Biochemist: Which surface does the binder cover on this target, an Immunity 22 family protein from Bacillota?
Target sequence: MEKEGVVSLWLGNMESEDFLEDYFSIKYTDDGDSIPSPFIKDFHICMYDIDEDFIEKEFYLKRSDNLEALLTGCSYEEVVIPQMKRFASNTLEMKYNTIIMIYNYEYSGEITNKNENLYEMKYIGAVSYK
Starting nanobody, numbered sequentially along the chain: QVQLQESGGGLVQAGGSLRLSCAASGSIELIFLTGWYRQAPGKEREFVAAILWSGRIYYADSVKGRFTISRDNAKNTVYLQMNSLKPEDTAVYYCAVASYTDPSNTYWGQGTQVTVSS

In silico complex, binder last:
Amino acid sequence: MEKEGVVSLWLGNMESEDFLEDYFSIKYTDDGDSIPSPFIKDFHICMYDIDEDFIEKEFYLKRSDNLEALLTGCSYEEVVIPQMKRFASNTLEMKYNTIIMIYNYEYSGEITNKNENLYEMKYIGAVSYK
Amino acid sequence: QVQLQESGGGLVQAGGSLRLSCAASGSIELIFLTGWYRQAPGKEREFVAAILWSGRIYYADSVKGRFTISRDNAKNTVYLQMNSLKPEDTAVYYCAVASYTDPSNTYWGQGTQVTVSS
Repeated sequence: MEKEGVVSLWLGNMESEDFLEDYFSIKYTDDGDSIPSPFIKDFHICMYDIDEDFIEKEFYLKRSDNLEALLTGCSYEEVVIPQMKRFASNTLEMKYNTIIMIYNYEYSGEITNKNENLYEMKYIGAVSYK
Repeated sequence: QVQLQESGGGLVQAGGSLRLSCAASGSIELIFLTGWYRQAPGKEREFVAAILWSGRIYYADSVKGRFTISRDNAKNTVYLQMNSLKPEDTAVYYCAVASYTDPSNTYWGQGTQVTVSS
């Protein structure tokens, strides 16, 4: 749901930065209808609840299990990083090369993990950033 | 729904070549990626190659430089050209697609046997 001052975090592994770009790409049918991105479909996100300008995503060449290292450079990092470390351990159970953050959005869906051959995604949680 | 039919498997000598085909029908405009996977007896299925709707291509390290994936959009067919085949490439090869409408729900073909003799 749209929620001012909240940020939702996913971690993942992608085969490449270009794969991540395709994972977030909107496609249009011959009739001109939009098909939401694979990310939106995977997590059953209502597109009216998000603003695409408030999506931040990063791809790293090396995987890391350090949450702070993965989140360094995100918007409001001085608040977001401490809040996320309190919510989740700074040492993660596995290594990731991808982060996705949606600002002003609280994810409430039941789907928390997607494990596929070319990618995987895990919903971590939501914290206040303001 | 997407339906897939693989063809082109067979018996070949080591060092030889085969070309696999995957013909797609149904809701093909919704395909996000088409991939080739293989499974040898007693082994887990492994990724071989994929081509995305955007045309981007990915290969498993074990086949890079030997295998080439391609797509003919007019025929809705994806190909896997397999060169310099080794006995280790012996497996049932599966075509699979992930769709935009359910990217995690993979549609599989029935598979085609590739046997590489020494």

Structural biologist: It covers the target's helical residues F19, D22 and P38, with K27, I35 and the stretch from K114 to L118 alongside. All structures and binding effects here are computed, and none has been tested experimentally.

Biochemist: Does the candidate with L52->F and R56->N in CDR2 bind more tightly than the starting sequence?

Structural biologist: No, far less tightly, by prediction. Binder L52 rests against target F19 and D22, while R56 forms salt bridges with target D18, E21 and D22. The candidate has no reliable pose, and the substitutions' effects can't be separated.

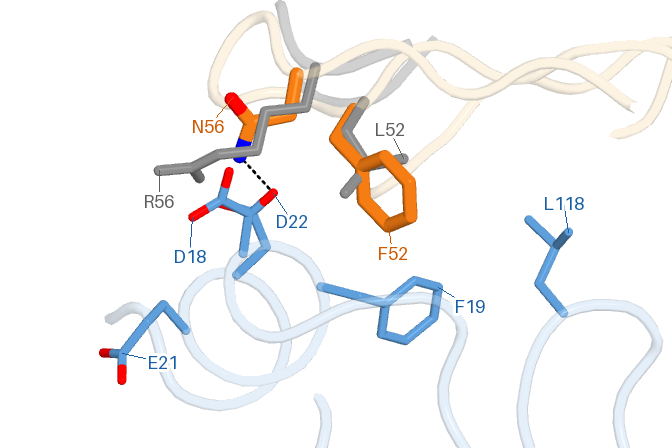
L52->F and R56->N near target F19 and D22, with old side chains gray, new ones orange and target residues blue. Each close-up shows one of several predicted models, with close polar atoms joined by dashes; some don't hold up in repeat predictions, and the text doesn't count them.

Biochemist: Briefly: F32->G, T101->L and S104->N, and binding?

Structural biologist: Predicted binding is badly impaired, with no dependable pose. Glycine removes the CDR1 ring lying against target F19, D22 and P38. In CDR3, T101 only grazes target K41, but S104 hydrogen-bonds to target D42 and K114.

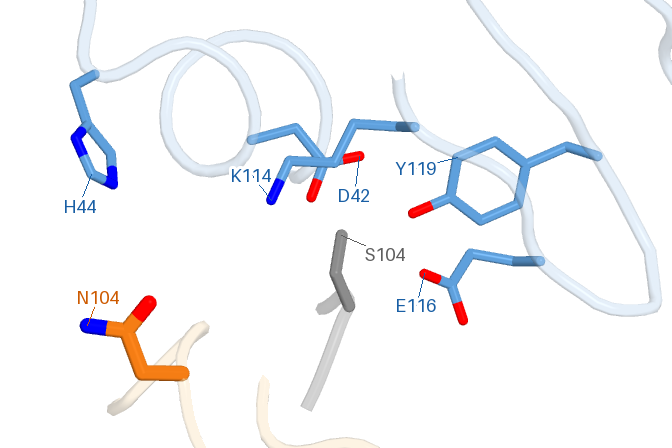
S104->N overlaid on the earlier pose, near target D42 and K114.

Biochemist: Could L30->Y, S54->H and S104->D cost the binder some grip?

Structural biologist: Yes, the modelled grip loosens sharply, and placement becomes uncertain. Binder L30 touches target I35, and S54 hydrogen-bonds to target D22. Aspartate at 104 might be repelled by target D42 and E116.

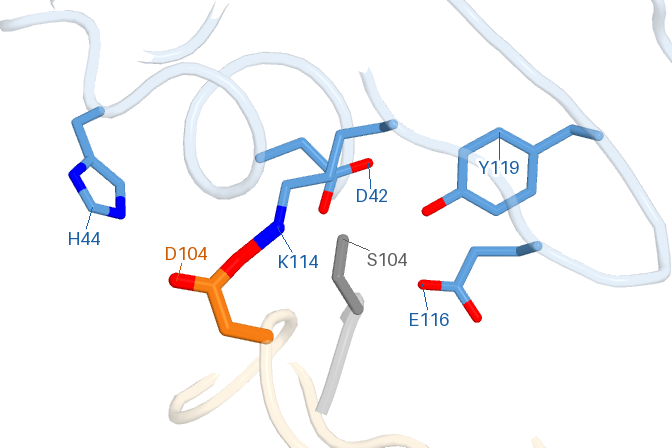
S104->D near target D42, K114 and E116.

Biochemist: What happens to affinity with Y58->W, Y100->S and S104->L?

Structural biologist: Predicted affinity plunges, and no clear pose emerges. Binder Y58 hydrogen-bonds to target S16 and the F19 backbone, while Y100 lies against target K27, I35 and P38. Serine offers much less packing surface, and leucine's side chain can't hydrogen-bond.

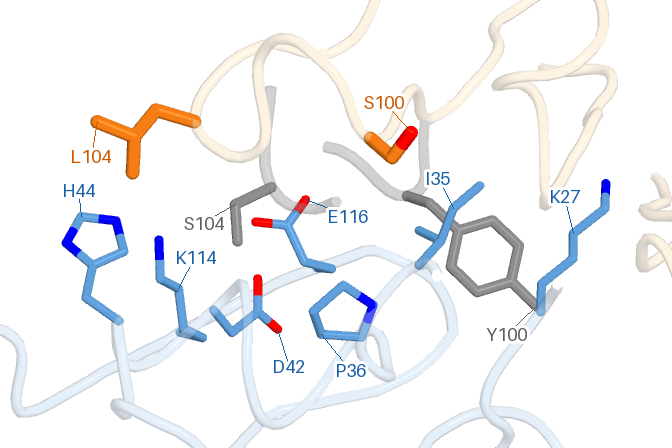
Y100->S and S104->L overlaid on the earlier pose, near target I35 and D42.

Biochemist: Does the A50->V, Y58->H, S104->Y candidate bind more tightly?

Structural biologist: No, it's expected to bind far less tightly, and it can't be placed reliably. Binder A50 only brushes target L118. Histidine shortens the reach of position 58, and tyrosine may crowd the serine's polar site.

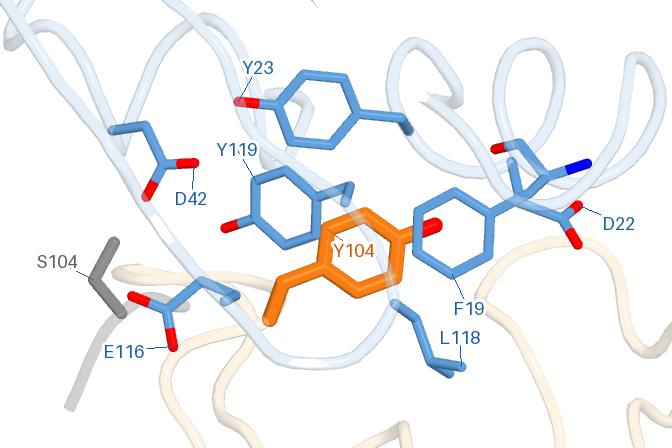
S104->Y overlaid on the earlier pose, near target D42, E116 and Y119.

Biochemist: Briefly: T106->Y in CDR3, and binding?

Structural biologist: It improves predicted binding, so this becomes the parent sequence. Either residue only skims target E116. Binder R56 gains a hydrogen bond to the target's D18 backbone, while W53 leaves target S25. These contacts don't clearly explain the gain.

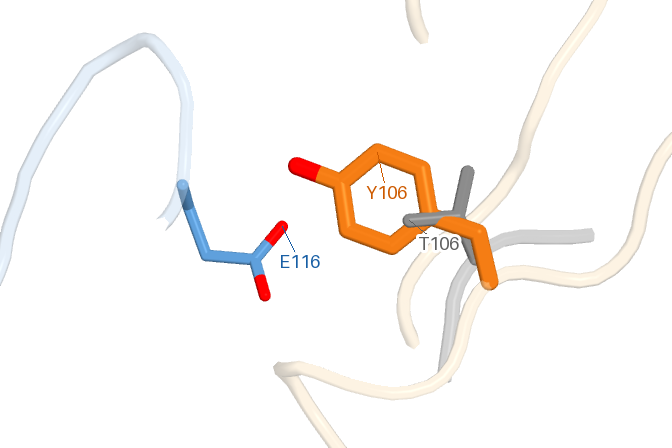
T106->Y near target E116.

Biochemist: Could P103->N in CDR3 cost some grip?

Structural biologist: Yes, the predicted grip loosens greatly. Proline nestles against target P38, K41 and D42, whereas asparagine hardly reaches target K114. Binder S104 also stops packing against K114, and small gains elsewhere don't compensate. Proline probably both fills this spot and braces the loop.

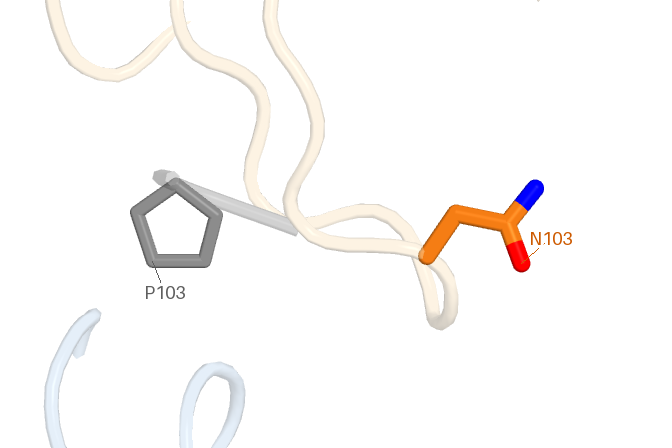
P103->N, with the earlier binder overlaid on the new pose.

Biochemist: What happens to affinity with R56->K and Y100->V?

Structural biologist: Computed affinity falls steeply, leaving no trustworthy pose. Lysine keeps the charge that pairs with target D22, but valine may be too short to span target K27, I35 and P38.

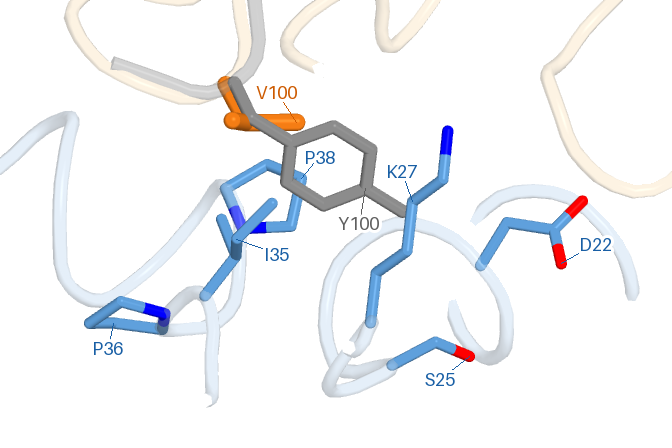
Y100->V near target K27, I35 and P38.

Biochemist: Does the L30->M, Y58->N candidate bind more tightly than the parent sequence?

Structural biologist: No, far less tightly in the model, with its position unresolved. Methionine stays hydrophobic, like the leucine beside target I35, but asparagine gives up the ring contacting target E15, F19 and L118.

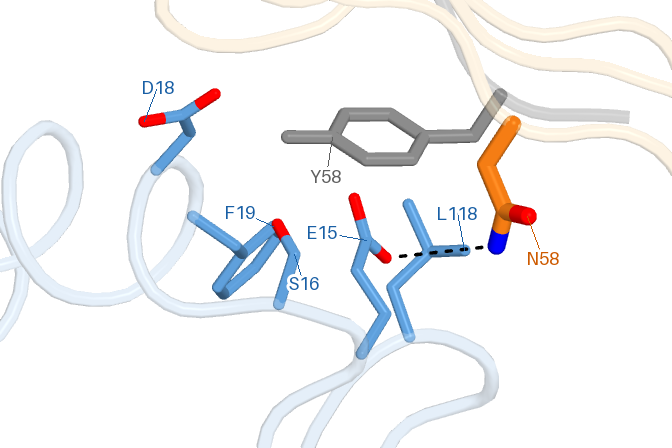
Y58->N near target E15, S16 and F19.

Biochemist: Briefly: L52->F, R56->N and N105->D, and binding?

Structural biologist: They severely impair predicted binding, with no convincing pose. Binder N105 has no stable target contact. The other two repeat the first candidate's substitutions beside target D22, and having Y106 doesn't rescue this combination.

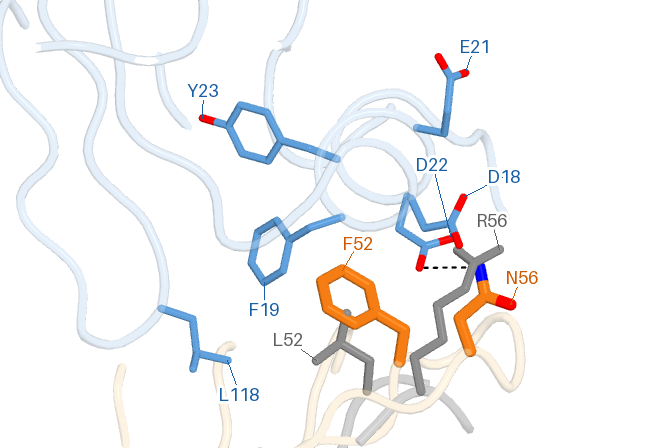
L52->F and R56->N near target D18, F19 and D22.

Biochemist: Could L30->A, L52->E and Y100->N cost some grip?

Structural biologist: Yes, a great deal by prediction, and no pose is secure. All three remove hydrophobic surface that meets target I35, F19 or P38. Glutamate might also be repelled by target D22.

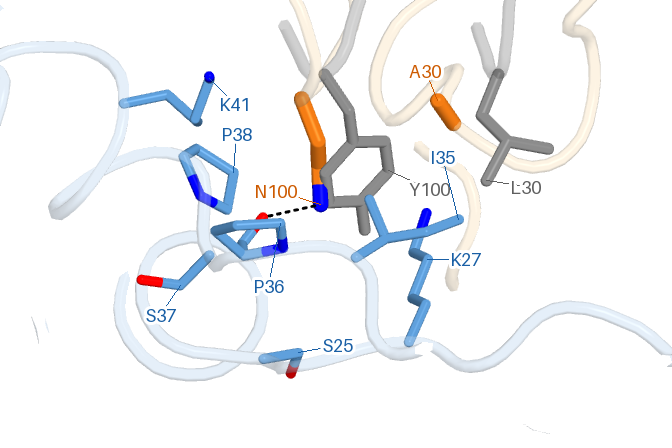
L30->A and Y100->N near target K27, I35 and P38.

Biochemist: What happens to affinity with F32->W and Y100->F?

Structural biologist: Predicted affinity rises, giving a new parent sequence. Tryptophan keeps target F19 and P38, trading D22 for Y23 and Y119. Binder F100 retains tyrosine's partners, W53 regains target S25, and L30 loses target I35. The broader aromatic packing at 32 plausibly helps, though it isn't tested alone.

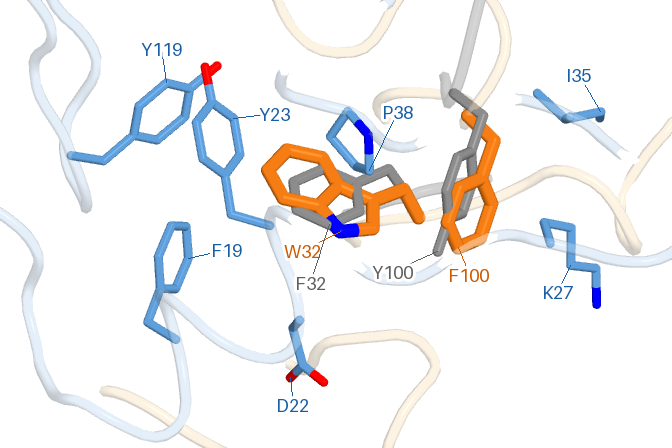
F32->W and Y100->F near target F19, Y23, P38 and Y119.

Biochemist: Does the F100->V candidate bind more tightly?

Structural biologist: No, the prediction is far weaker binding. Valine keeps target I35 but loses K27 and P38, and binder W32 slips off target Y23. This lone substitution suggests that position 100 needs a ring's reach.

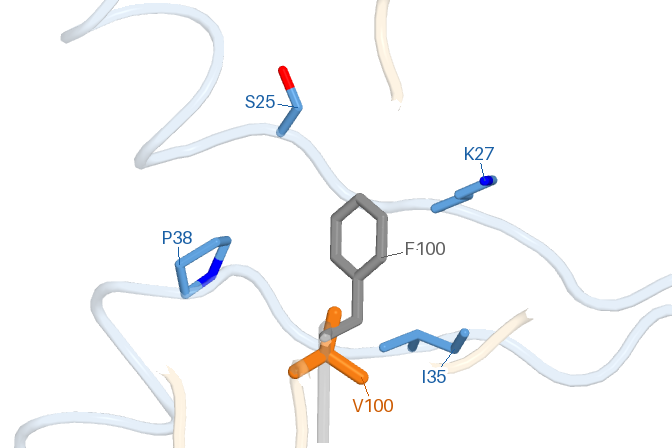
F100->V near target K27, I35 and P38.

Biochemist: Briefly: W53->D, R56->N and F100->Y, and binding?

Structural biologist: Together they improve predicted binding and become the parent sequence. Binder position 53 exchanges packing against target S25 for a salt bridge with target K27. N56 replaces arginine's salt bridges with a hydrogen bond to target D22. Y100 keeps the same partners, and L30 regains target I35. No substitution earns sole credit, but asparagine at 56 is tolerated here, casting suspicion on L52->F in the earlier pairings.

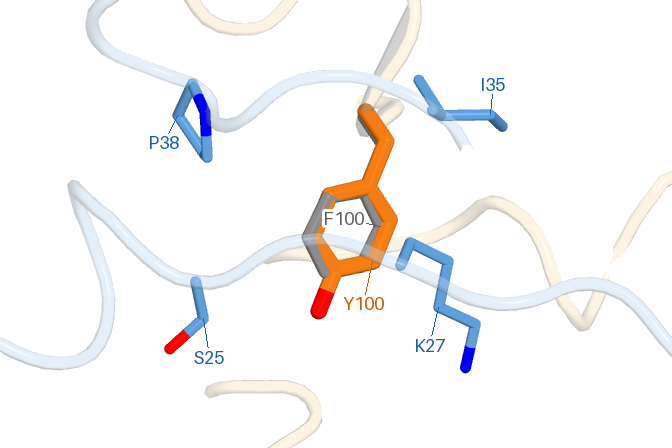
F100->Y near target K27, I35 and P38.

Biochemist: Could L30->F, L52->R and S104->A cost some grip?

Structural biologist: Yes, the modelled grip weakens drastically, without a settled pose. Phenylalanine adds bulk by target I35, arginine puts charge by target F19, and alanine removes the hydroxyl serving target D42 and K114. Any could contribute.

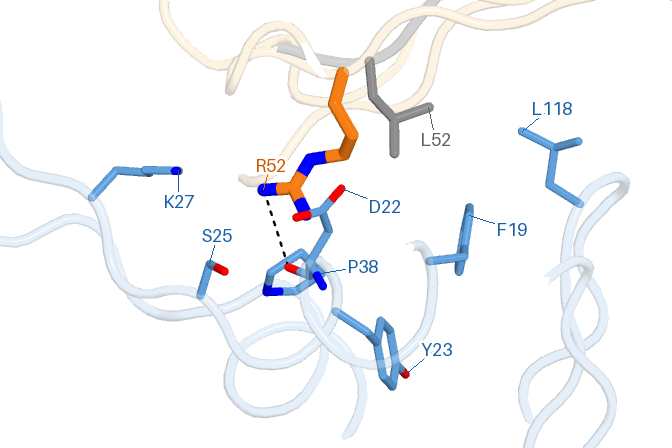
L52->R near target F19 and D22.

Biochemist: What happens to affinity with Y58->E?

Structural biologist: Predicted affinity drops sharply. Glutamate still hydrogen-bonds to target S16, but loses the packing against target E15, F19 and L118 and the bond to F19's backbone. It also sits near negatively charged E15, so lost packing and repulsion probably combine.

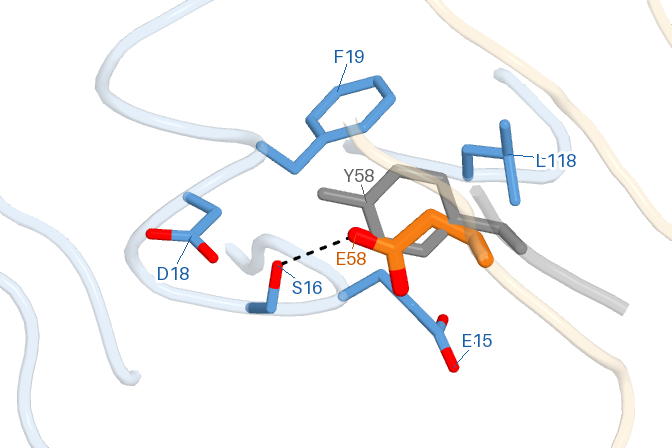
Y58->E near target E15, S16 and F19.

Biochemist: Which design comes out best overall?

Structural biologist: The one carrying F32->W, W53->D, R56->N and T106->Y, with Y100 restored. Its modelled interface is confident, and its predicted binding far exceeds the starting sequence's: QVQLQESGGGLVQAGGSLRLSCAASGSIELIWLTGWYRQAPGKEREFVAAILDSGNIYYADSVKGRFTISRDNAKNTVYLQMNSLKPEDTAVYYCAVASYTDPSNYYWGQGTQVTVSS

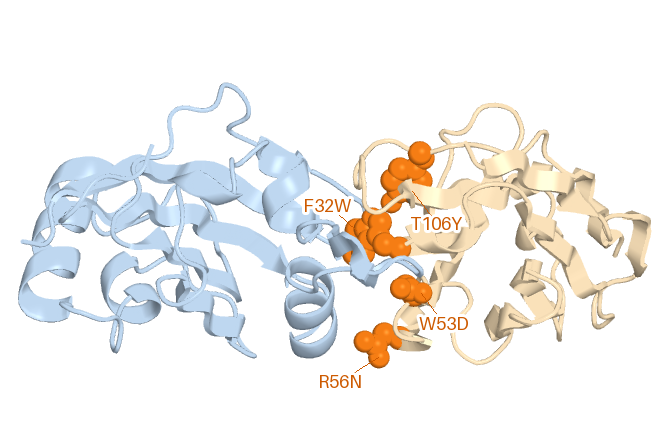
The final complex, with the target pale blue, the binder pale orange and side chains differing from the start as orange spheres.

Biochemist: So what does this target want from a binder?

Structural biologist: The predictions favor aromatic side chains on its hydrophobic patches: tryptophan at binder position 32 against target F19, Y23, P38 and Y119, tyrosine at 58 beside target F19, and tyrosine or phenylalanine at 100 across target K27, I35 and P38. They also favor proline at 103 and, for unclear reasons, tyrosine at 106.

Around these, the best design pairs binder D53 with target K27, S54 and N56 with target D22, and S104 with target D42 and K114, while L30 and L52 add packing. Those preferences are less certain, since these positions change only in combination. The predictions argue most directly against shrinking position 100 to valine, swapping P103 for asparagine, or putting an acid at 58 beside target E15.